Mutating a minibinder against phosphoglycerate mutase

The target was phosphoglycerate mutase from Alcaligenaceae.

Target sequence: MLRLMLLRHAHASHPPGLQDHQRPLSDRGHREAETVGAYMVSQRLRPDLAIVSTAIRTQQTWQHVFRAFGGAIEFLDEARLYEASVGLIMQRIQELKPGIHTVLLVGHNPGVALAAQHLCGDGDASQLELLHDAYPPASLAVLDFDAGGWAQVAHGSGKLERFVMAEP

Starting binder sequence: MYGKESVYDSLTPEQQKELNKKLLRIYENEEKSDEYFAKLDQIAKKLPAEELAFYKEFVASELSNEDFLNKYF

Computed backbone of the complex, before any changes:
């Protein structure tokens, strides 16, 4: 009934002199984010709401996804998701309002990887193995919950529906 | 400047997996993972820019130096 999609931002550049929050996507990262956006459209992985870290690299990743859906997705920019811990990510997920059923979170490692690992208690064994191995830039985890509300989303309560890594 | 994700990304894949296991164990068993990360973040914010490379080495060594964490948390 509920769906959480956890997207790690695409590959980011590291220009000298920029603060970390301001690091933009690399050329590769722009291609990865465009590919993820097209993939989500083709698979009908449309969120009701996107919650997006304020870092430039997560914002740019989100813009590619947003444009792929024709710019018709409700979203919130959230400073607290910038390099958020697993605990803070879990708190934010559990605060999601009734009536929101499918959420995209665009964030950072290790927090997004840990949140996916913490929540997944079921799924295809080979997919779960990939999730526990690495969470490269532009990776997307899709988690399904048979829960009455987001406040009941807890450790091991999700099924990994798919884990998709960007191709180099 | 370096952020936590950049320092994490500089670790080898094996170091990342071991750090993930430890961080999840802390979060799942002690319910203090947010406090733990906040303390690490406070340490990083106090470092001068020229010492952020040292913070990178600190995160890498965390796998074998829990006494440092106990001293500061």
């Amino acid at each position: 009934m509920l769906r959480l999609m956890l997207l790690r931002h695409a590959h980011a550049s590291h220009p000298p002199g920029l603060q970390d929050h301001q690091r933009p996507l690399s050329d590769r990262g722009h291609r990865e984010a465009e590919t993820v956006g097209a993939y989500m459209v083709s698979q009908r992985l449309r969120p009701d709401l996107a919650i997006v870290s304020t870092a430039i690299r997560t914002q740019q990743t989100w813009q590619h996804v947003f444009r792929a859906f024709g710019g018709a997705i409700e979203f919130l920019d959230e400073a607290r998701l910038y390099e958020a811990s697993v605990g803070l990510i879990m708190q934010r997920i559990q605060e999601l309002k009734p009536g929101i059923h499918t959420v995209l979170l665009v964030g950072h490692n290790p927090g997004v990887a840990l949140a996916a690992q913490h929540l997944c208690g079921d799924g295809d064994a080979s997919q779960l193995e990939l999730l526990h191995d690495a969470y490269p830039p532009a990776s997307l985890a899709v988690l399904d919950f048979d829960a009455g509300g987001w406040a009941q989303v807890a450790h091991g309560s999700g099924k990994l529906e798919r884990f998709v890594m960007a191709e180099p | 400047m370096y952020g936590k994700e950049s320092v994490y990304d500089s670790l080898t894949p094996e170091q990342q997996k071991e750090l993930n296991k430890k961080l999840l164990r802390i979060y799942e068993n002690e319910e203090k993972s947010d406090e733990y990360f906040a303390k690490l973040d406070q340490i990083a914010k106090k470092l001068p820019a020229e010492e952020l490379a040292f913070y990178k080495e600190f995160v890498a060594s965390e796998l074998s130096n829990e006494d440092f964490l106990n001293k500061y948390f």

All structures and outcomes described here were predicted by a structural model and, though plausible, were not verified by experiment.

In round 1, p.Met1Phe + p.Asp9Ile + p.Tyr27Ala greatly decreased the binder's predicted affinity, and the starting design remained the current lead. The binder's Met1 had shared a backbone hydrogen bond with target Asp20, its Asp9 had formed a salt bridge with target Arg8, and its Tyr27 had rested against target Val86, Gly87, Met90 and His118. The variant could not be placed reliably, perhaps because it had lost both a charge pair and a ring covering a largely nonpolar patch.

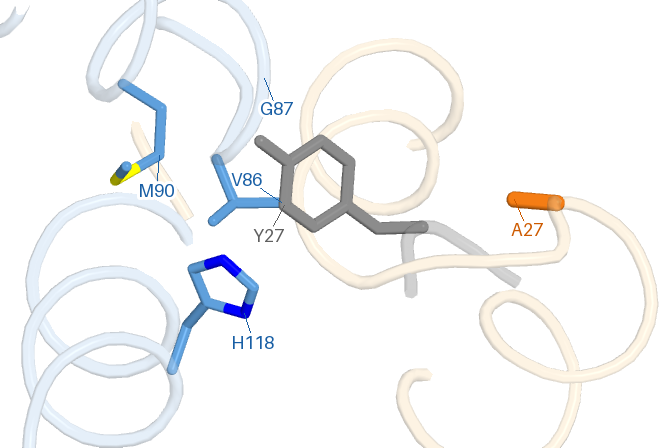
Overlay of p.Tyr27Ala on the earlier pose, with the old side chain gray, the new one orange, and target Val86, Gly87, Met90 and His118 blue. Here and below, any dashes link polar atoms that lie close in one sampled model; the description keeps to bonds found in a majority of the models.

In round 2, the model indicated that p.Tyr2Arg + p.Lys17Val + p.Asn20Tyr severely weakened the interface. In the current lead, binder Tyr2, Lys17 and Asn20 met target His14, Asp133 and Leu114, respectively. Valine could not keep the salt bridge to target Asp133, and tyrosine may have crowded target Leu114, but no dependable bound structure emerged to test either explanation.

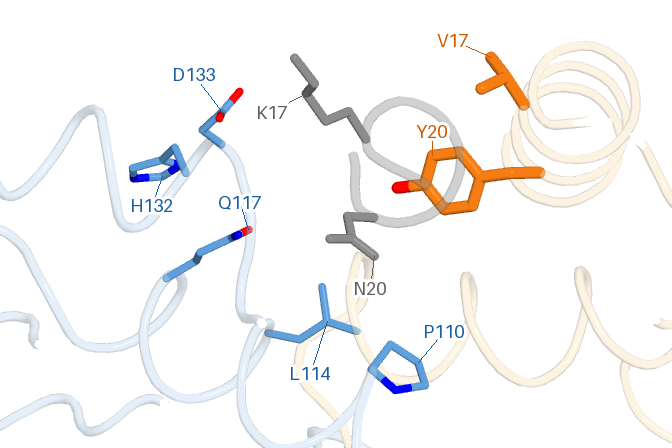
Overlay of p.Asn20Tyr + p.Lys17Val on the earlier pose, with target Pro110, Leu114, Gln117, His132 and Asp133.

With p.Glu5Pro + p.Leu23Gln + p.Leu24Lys in round 3, computed binding came out far weaker than for the current lead. Binder Glu5 had occupied a polar pocket, forming salt bridges with target Arg8 and Arg57 and hydrogen bonds with target His9 and His108. Both binder leucines had leaned on target Leu114. Proline offers neither a carboxylate nor a backbone amide hydrogen, and polar side chains are poor partners for leucine, so several losses could explain why the model found no convincing complex.

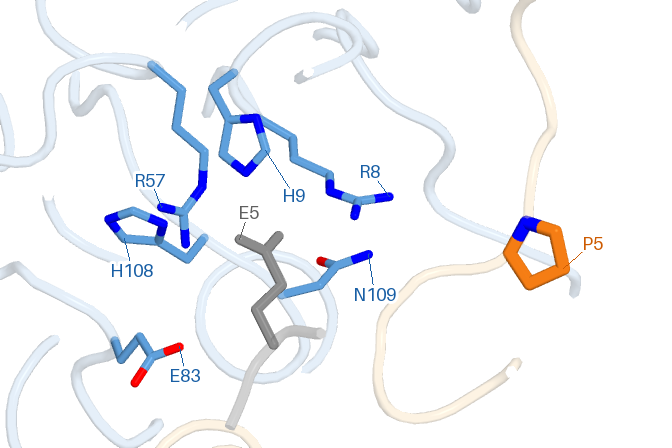
Overlay of p.Glu5Pro on the earlier pose, with target Arg8, His9, Arg57, Glu83, His108 and Asn109.

With p.Ser6Lys + p.Tyr27Glu + p.Phe37Met in place in round 4, the binder was predicted to underperform the current lead. It adopted a different pose, in which its Glu27 paired with target Arg23 and Arg57 and hydrogen-bonded to target His9. The new acid may have favored this basic site over the patch that tyrosine had covered. Binder position 6 lost its hydrogen bond to target Arg23, while position 37 made no lasting contact in either design.

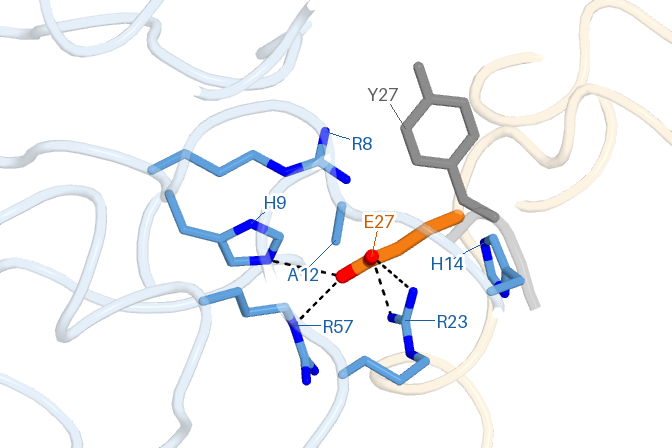
View of p.Tyr27Glu with the old binder overlaid on the new pose, showing target Arg8, His9, Arg23 and Arg57.

In round 5, p.Gly3Leu + p.Glu5Leu + p.Ser6Asp increased the binder's predicted affinity, and this variant became the current lead. Binder Leu3 reached target Ser85, where glycine had offered little contact. Binder Leu5 exchanged the charged network for packing against target Tyr82, Glu83 and His108, and binder Asp6 only grazed target Asp20. As the pose shifted, binder Asp9 paired with target Arg23 and binder Leu23 and Phe54 met target Pro110, while binder Lys4 lost its hold on target Glu83. Added packing may have outweighed the lost polar bonds, although no single mutation could be credited.

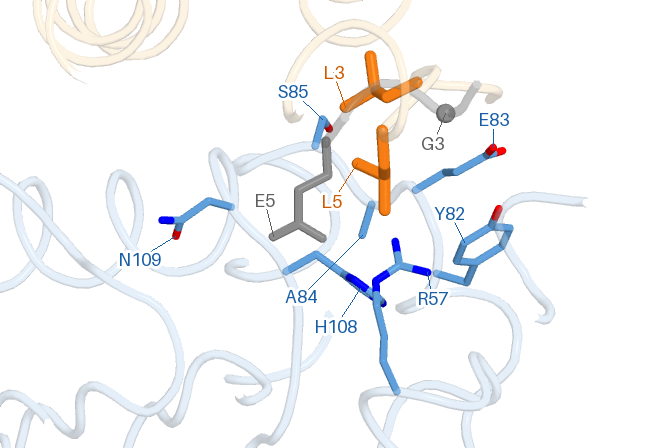
View of p.Glu5Leu + p.Gly3Leu with target Arg57, Tyr82, Glu83, Ser85 and His108.

In round 6, the model indicated that p.Glu62Lys greatly weakened the interface. In the current lead, Glu62 lay in a binder loop and hydrogen-bonded to target Ser85 and the backbone of target Val86 and Gly87. With lysine, no reliable binding position was found. Backbone amide groups suit a nearby negative charge, so the charge reversal was a plausible cause.

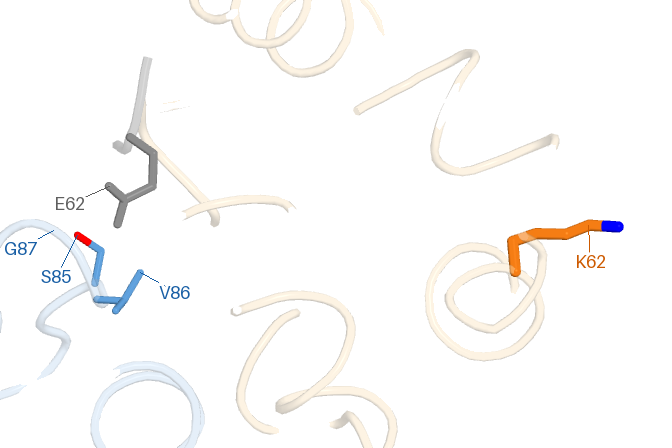
Overlay of p.Glu62Lys on the earlier pose, with target Ser85, Val86 and Gly87.

With p.Lys4Met + p.Leu5Glu + p.Glu51Gln in round 7, modelled binding came out weaker than for the current lead. Binder Glu5 recovered its arginine and histidine partners, but sat near the like charge of target Glu83, which binder Met4 also touched. Binder position 51 stayed out of contact. Meanwhile, binder Leu3, Asp9 and Leu23 lost their respective contacts with target Ser85, Arg23 and Pro110. Restoring the charged network was therefore not enough in this combination.

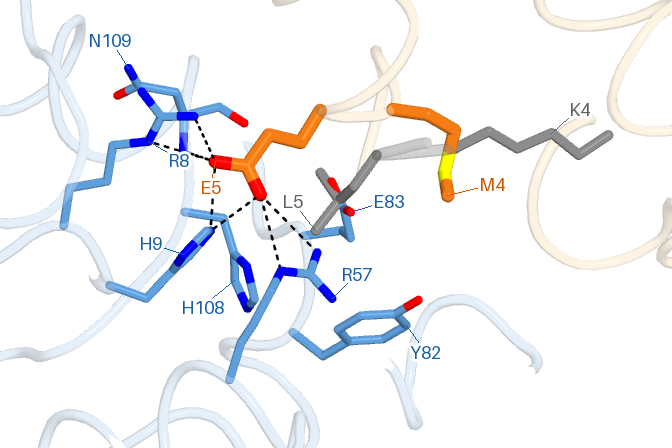
View of p.Leu5Glu + p.Lys4Met with target Arg8, His9, Arg57, Glu83 and His108.

With p.Glu62Asp in place in round 8, the binder was predicted to outbind the current lead, and the mutation was carried forward. The shorter acid made no persistent target contact. Binder Tyr2 now met target Ser85, binder Leu3 moved from there to target Pro110, and binder Phe54 and Phe58 left target Pro110 and Val86. These exchanges did not clearly explain the gain. Together with the lysine result, however, it suggested that charge at position 62 mattered more than the glutamate's hydrogen bonds.

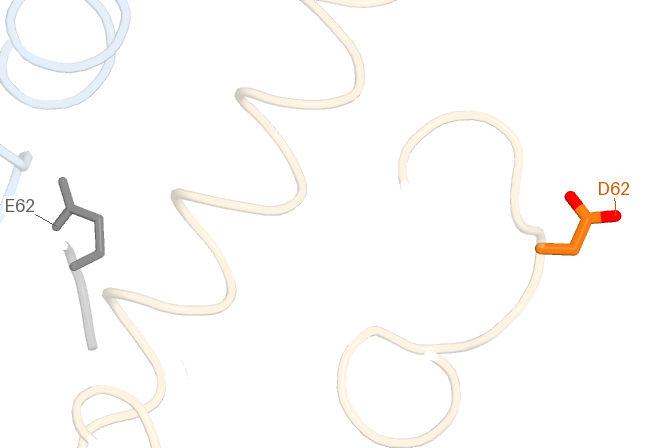
View of p.Glu62Asp with the old binder overlaid on the new pose and no target residue near enough to draw.

In round 9, p.Tyr2Arg + p.Asn20Met + p.Glu28Pro sharply decreased predicted affinity, leaving no trustworthy complex. Binder Tyr2 and Asn20 had touched target Ser85 and Leu114, and binder Glu28 had hydrogen-bonded to target His118 and His155. Proline could not reproduce those side-chain bonds and may have distorted the binder's second helix, though the other two mutations could also have contributed.

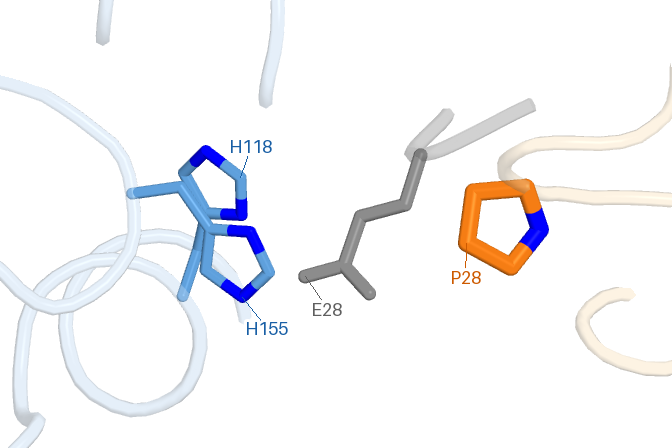
Overlay of p.Glu28Pro on the earlier pose, with target His118 and His155.

In round 10, the model indicated that p.Tyr8His weakened the interface. Both rings, projecting from the binder's first helix, lay against target Asn109 and Pro110, so a change of partners did not explain the result. The smaller, more polar histidine probably made a poorer packing surface for the target's proline.

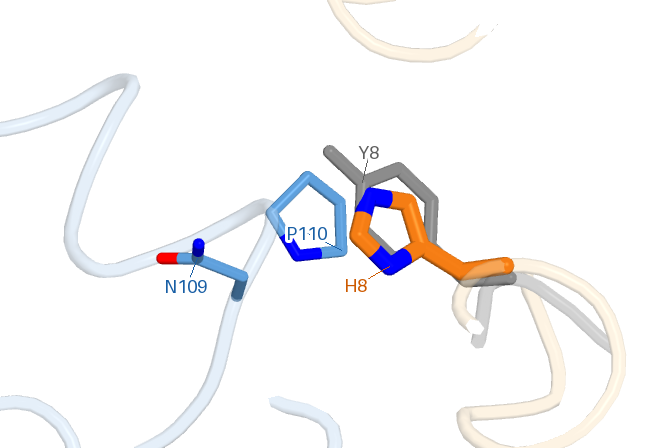
View of p.Tyr8His with target Asn109 and Pro110.

With p.Tyr2Gln + p.Leu5Asn + p.Asp9Gly in round 11, computed binding came out far weaker than for the current lead. Binder Tyr2 had covered target Ser85, binder Leu5 had fitted against target Tyr82, Glu83 and His108, and binder Asp9 had paired with target Arg23. The variant's position on the target was uncertain. It had less nonpolar surface and lacked the acid for that salt bridge, and glycine may also have loosened its first helix.

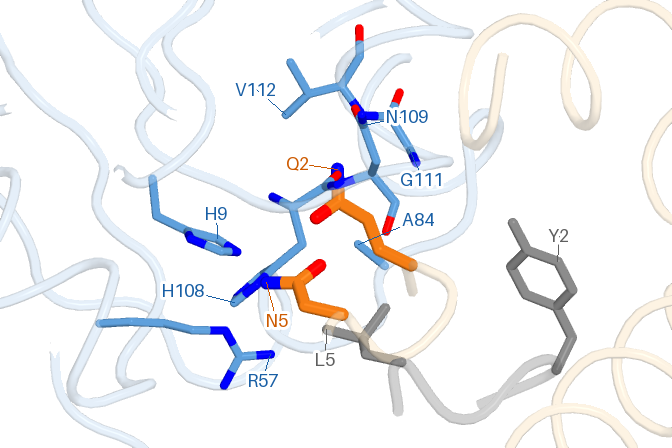
Overlay of p.Leu5Asn + p.Tyr2Gln on the earlier pose, with target His9, Arg57, Ala84, His108 and Asn109.

With p.Leu5Glu + p.Glu14Ala + p.Leu47Glu in place in round 12, the binder was predicted to outbind the current lead and replaced it. Binder Glu5 again engaged target Arg8, Arg57, His9, His108 and Asn109, despite the nearby negative charge of target Glu83. Binder Asp6 gained a hydrogen bond to target His14, while binder Asp9 and Leu23 released target Arg23 and Pro110. Binder positions 14 and 47 had no stable target contact before or after. Since p.Leu5Glu had also been part of the unsuccessful round 7, the difference presumably lay in the accompanying mutations or in the binder now carrying Asp62.

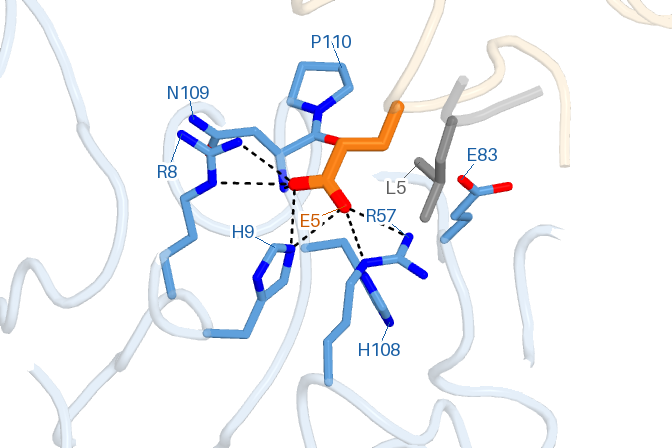
View of p.Leu5Glu with target Arg8, His9, Arg57, Glu83, His108 and Asn109.

In round 13, p.Tyr2Glu + p.Glu5Asn + p.Asp6Met decreased predicted affinity. Binder Asn5 still hydrogen-bonded to target Arg57 and His108, but its neutral amide could not form salt bridges. Binder Met6 lost the bond to target His14, while binder Glu2 kept contact with target Ser85. The lost polar interactions probably cost more than binder Leu23 recovered by returning to target Pro110.

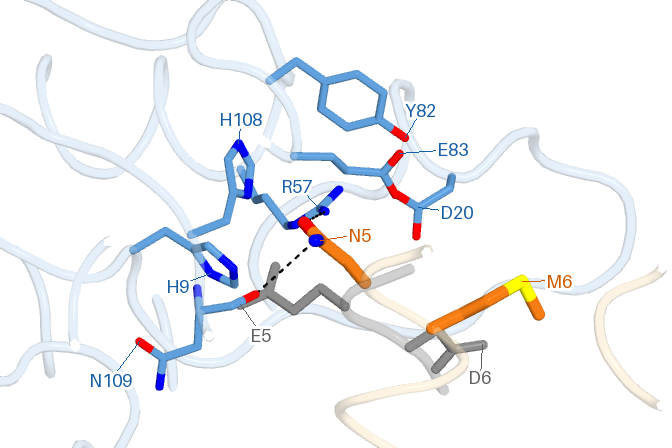
View of p.Glu5Asn + p.Asp6Met with target His9, Asp20, Arg57, Glu83 and His108.

In round 14, the model indicated that p.Asp6Val + p.Leu24Gln + p.Glu28Trp greatly weakened the interface. Binder Trp28 still touched target His118 but lacked glutamate's hydrogen bonds to it and to target His155. Binder Gln24 kept contact with target Leu114 but lost target His118, and binder Val6 merely brushed target His14. Bulk and nonpolar surface seemed poor substitutes for hydrogen bonds to these histidines, although the three effects were not separated.

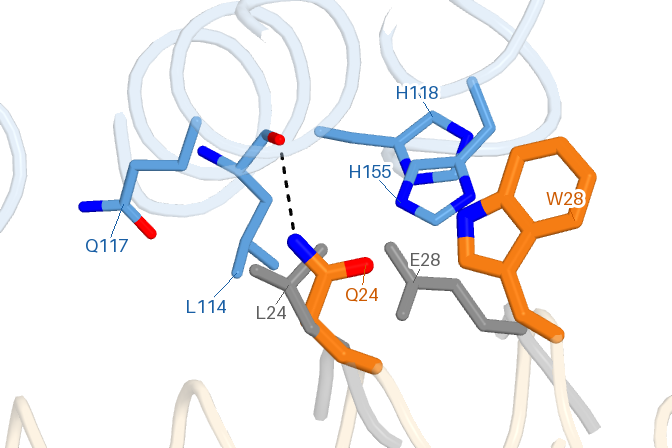
View of p.Leu24Gln + p.Glu28Trp with target Leu114, Gln117, His118 and His155.

With p.Met1Ile + p.Glu5Tyr + p.Asp6Tyr in round 15, modelled binding came out weaker than for the current lead. Binder Ile1 largely lost methionine's packing against target Tyr82 and Glu83. Binder Tyr5 lay against target Asp20, Tyr82, Glu83 and His108 without the salt bridges, and binder Tyr6 touched target His14 without the hydrogen bond. Binder Asp9 and Leu23 regained target Arg23 and Pro110, but this apparently did not compensate.

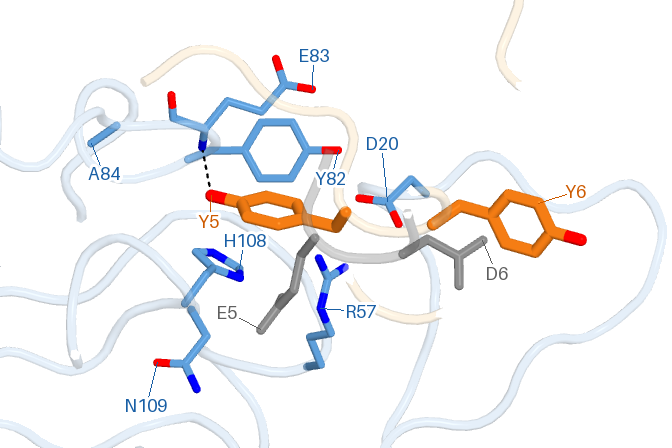
View of p.Glu5Tyr + p.Asp6Tyr with target Asp20, Arg57, Tyr82, Glu83 and His108.

The best design was the one from round 12, which differed from the start by p.Gly3Leu + p.Ser6Asp + p.Glu14Ala + p.Leu47Glu + p.Glu62Asp. It was predicted to be far better than the starting binder, and its interface was modelled with confidence.

Final binder sequence: MYLKEDVYDSLTPAQQKELNKKLLRIYENEEKSDEYFAKLDQIAKKEPAEELAFYKEFVASDLSNEDFLNKYF

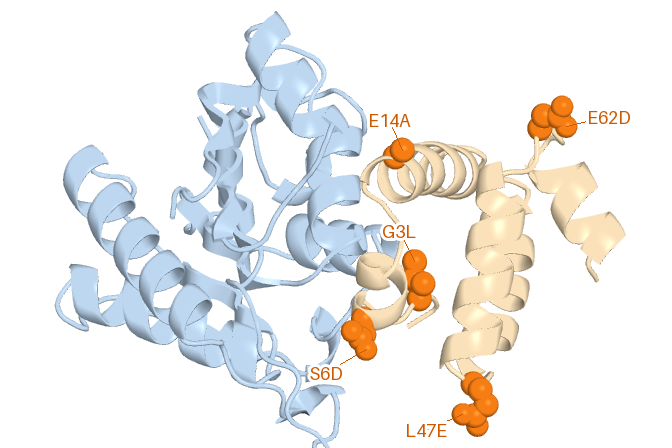
The whole final complex, with the target pale blue, the binder pale orange and side chains that differ from the start as orange spheres.

Overall, the predictions favored a binder that held two regions of the target. At the basic pocket, they favored binder Glu5 among target Arg8, Arg57, His9 and His108, supported by acids at binder positions 6 and 9. Leucine was also workable at position 5, whereas proline, asparagine and tyrosine appeared there only in losing combinations. Nearby, binder Met1, Tyr2 and Leu3 supplied packing, and binder Tyr8 was preferred to histidine against target Pro110.

Along the binder's second helix, the favored design placed Asn20, Leu23 and Leu24 against target Leu114. It also kept binder Tyr27 over target Val86 and Met90, binder Lys17 opposite target Asp133, and binder Glu28 bonded to target His118 and His155. At binder position 62, single mutations favored aspartate over glutamate and strongly disfavored lysine. The combined mutations argued, less directly, against putting proline or glycine in the contacting helices, making the second helix's leucines polar, removing the ring at position 27, or trading the acids that faced target histidines for bulky side chains.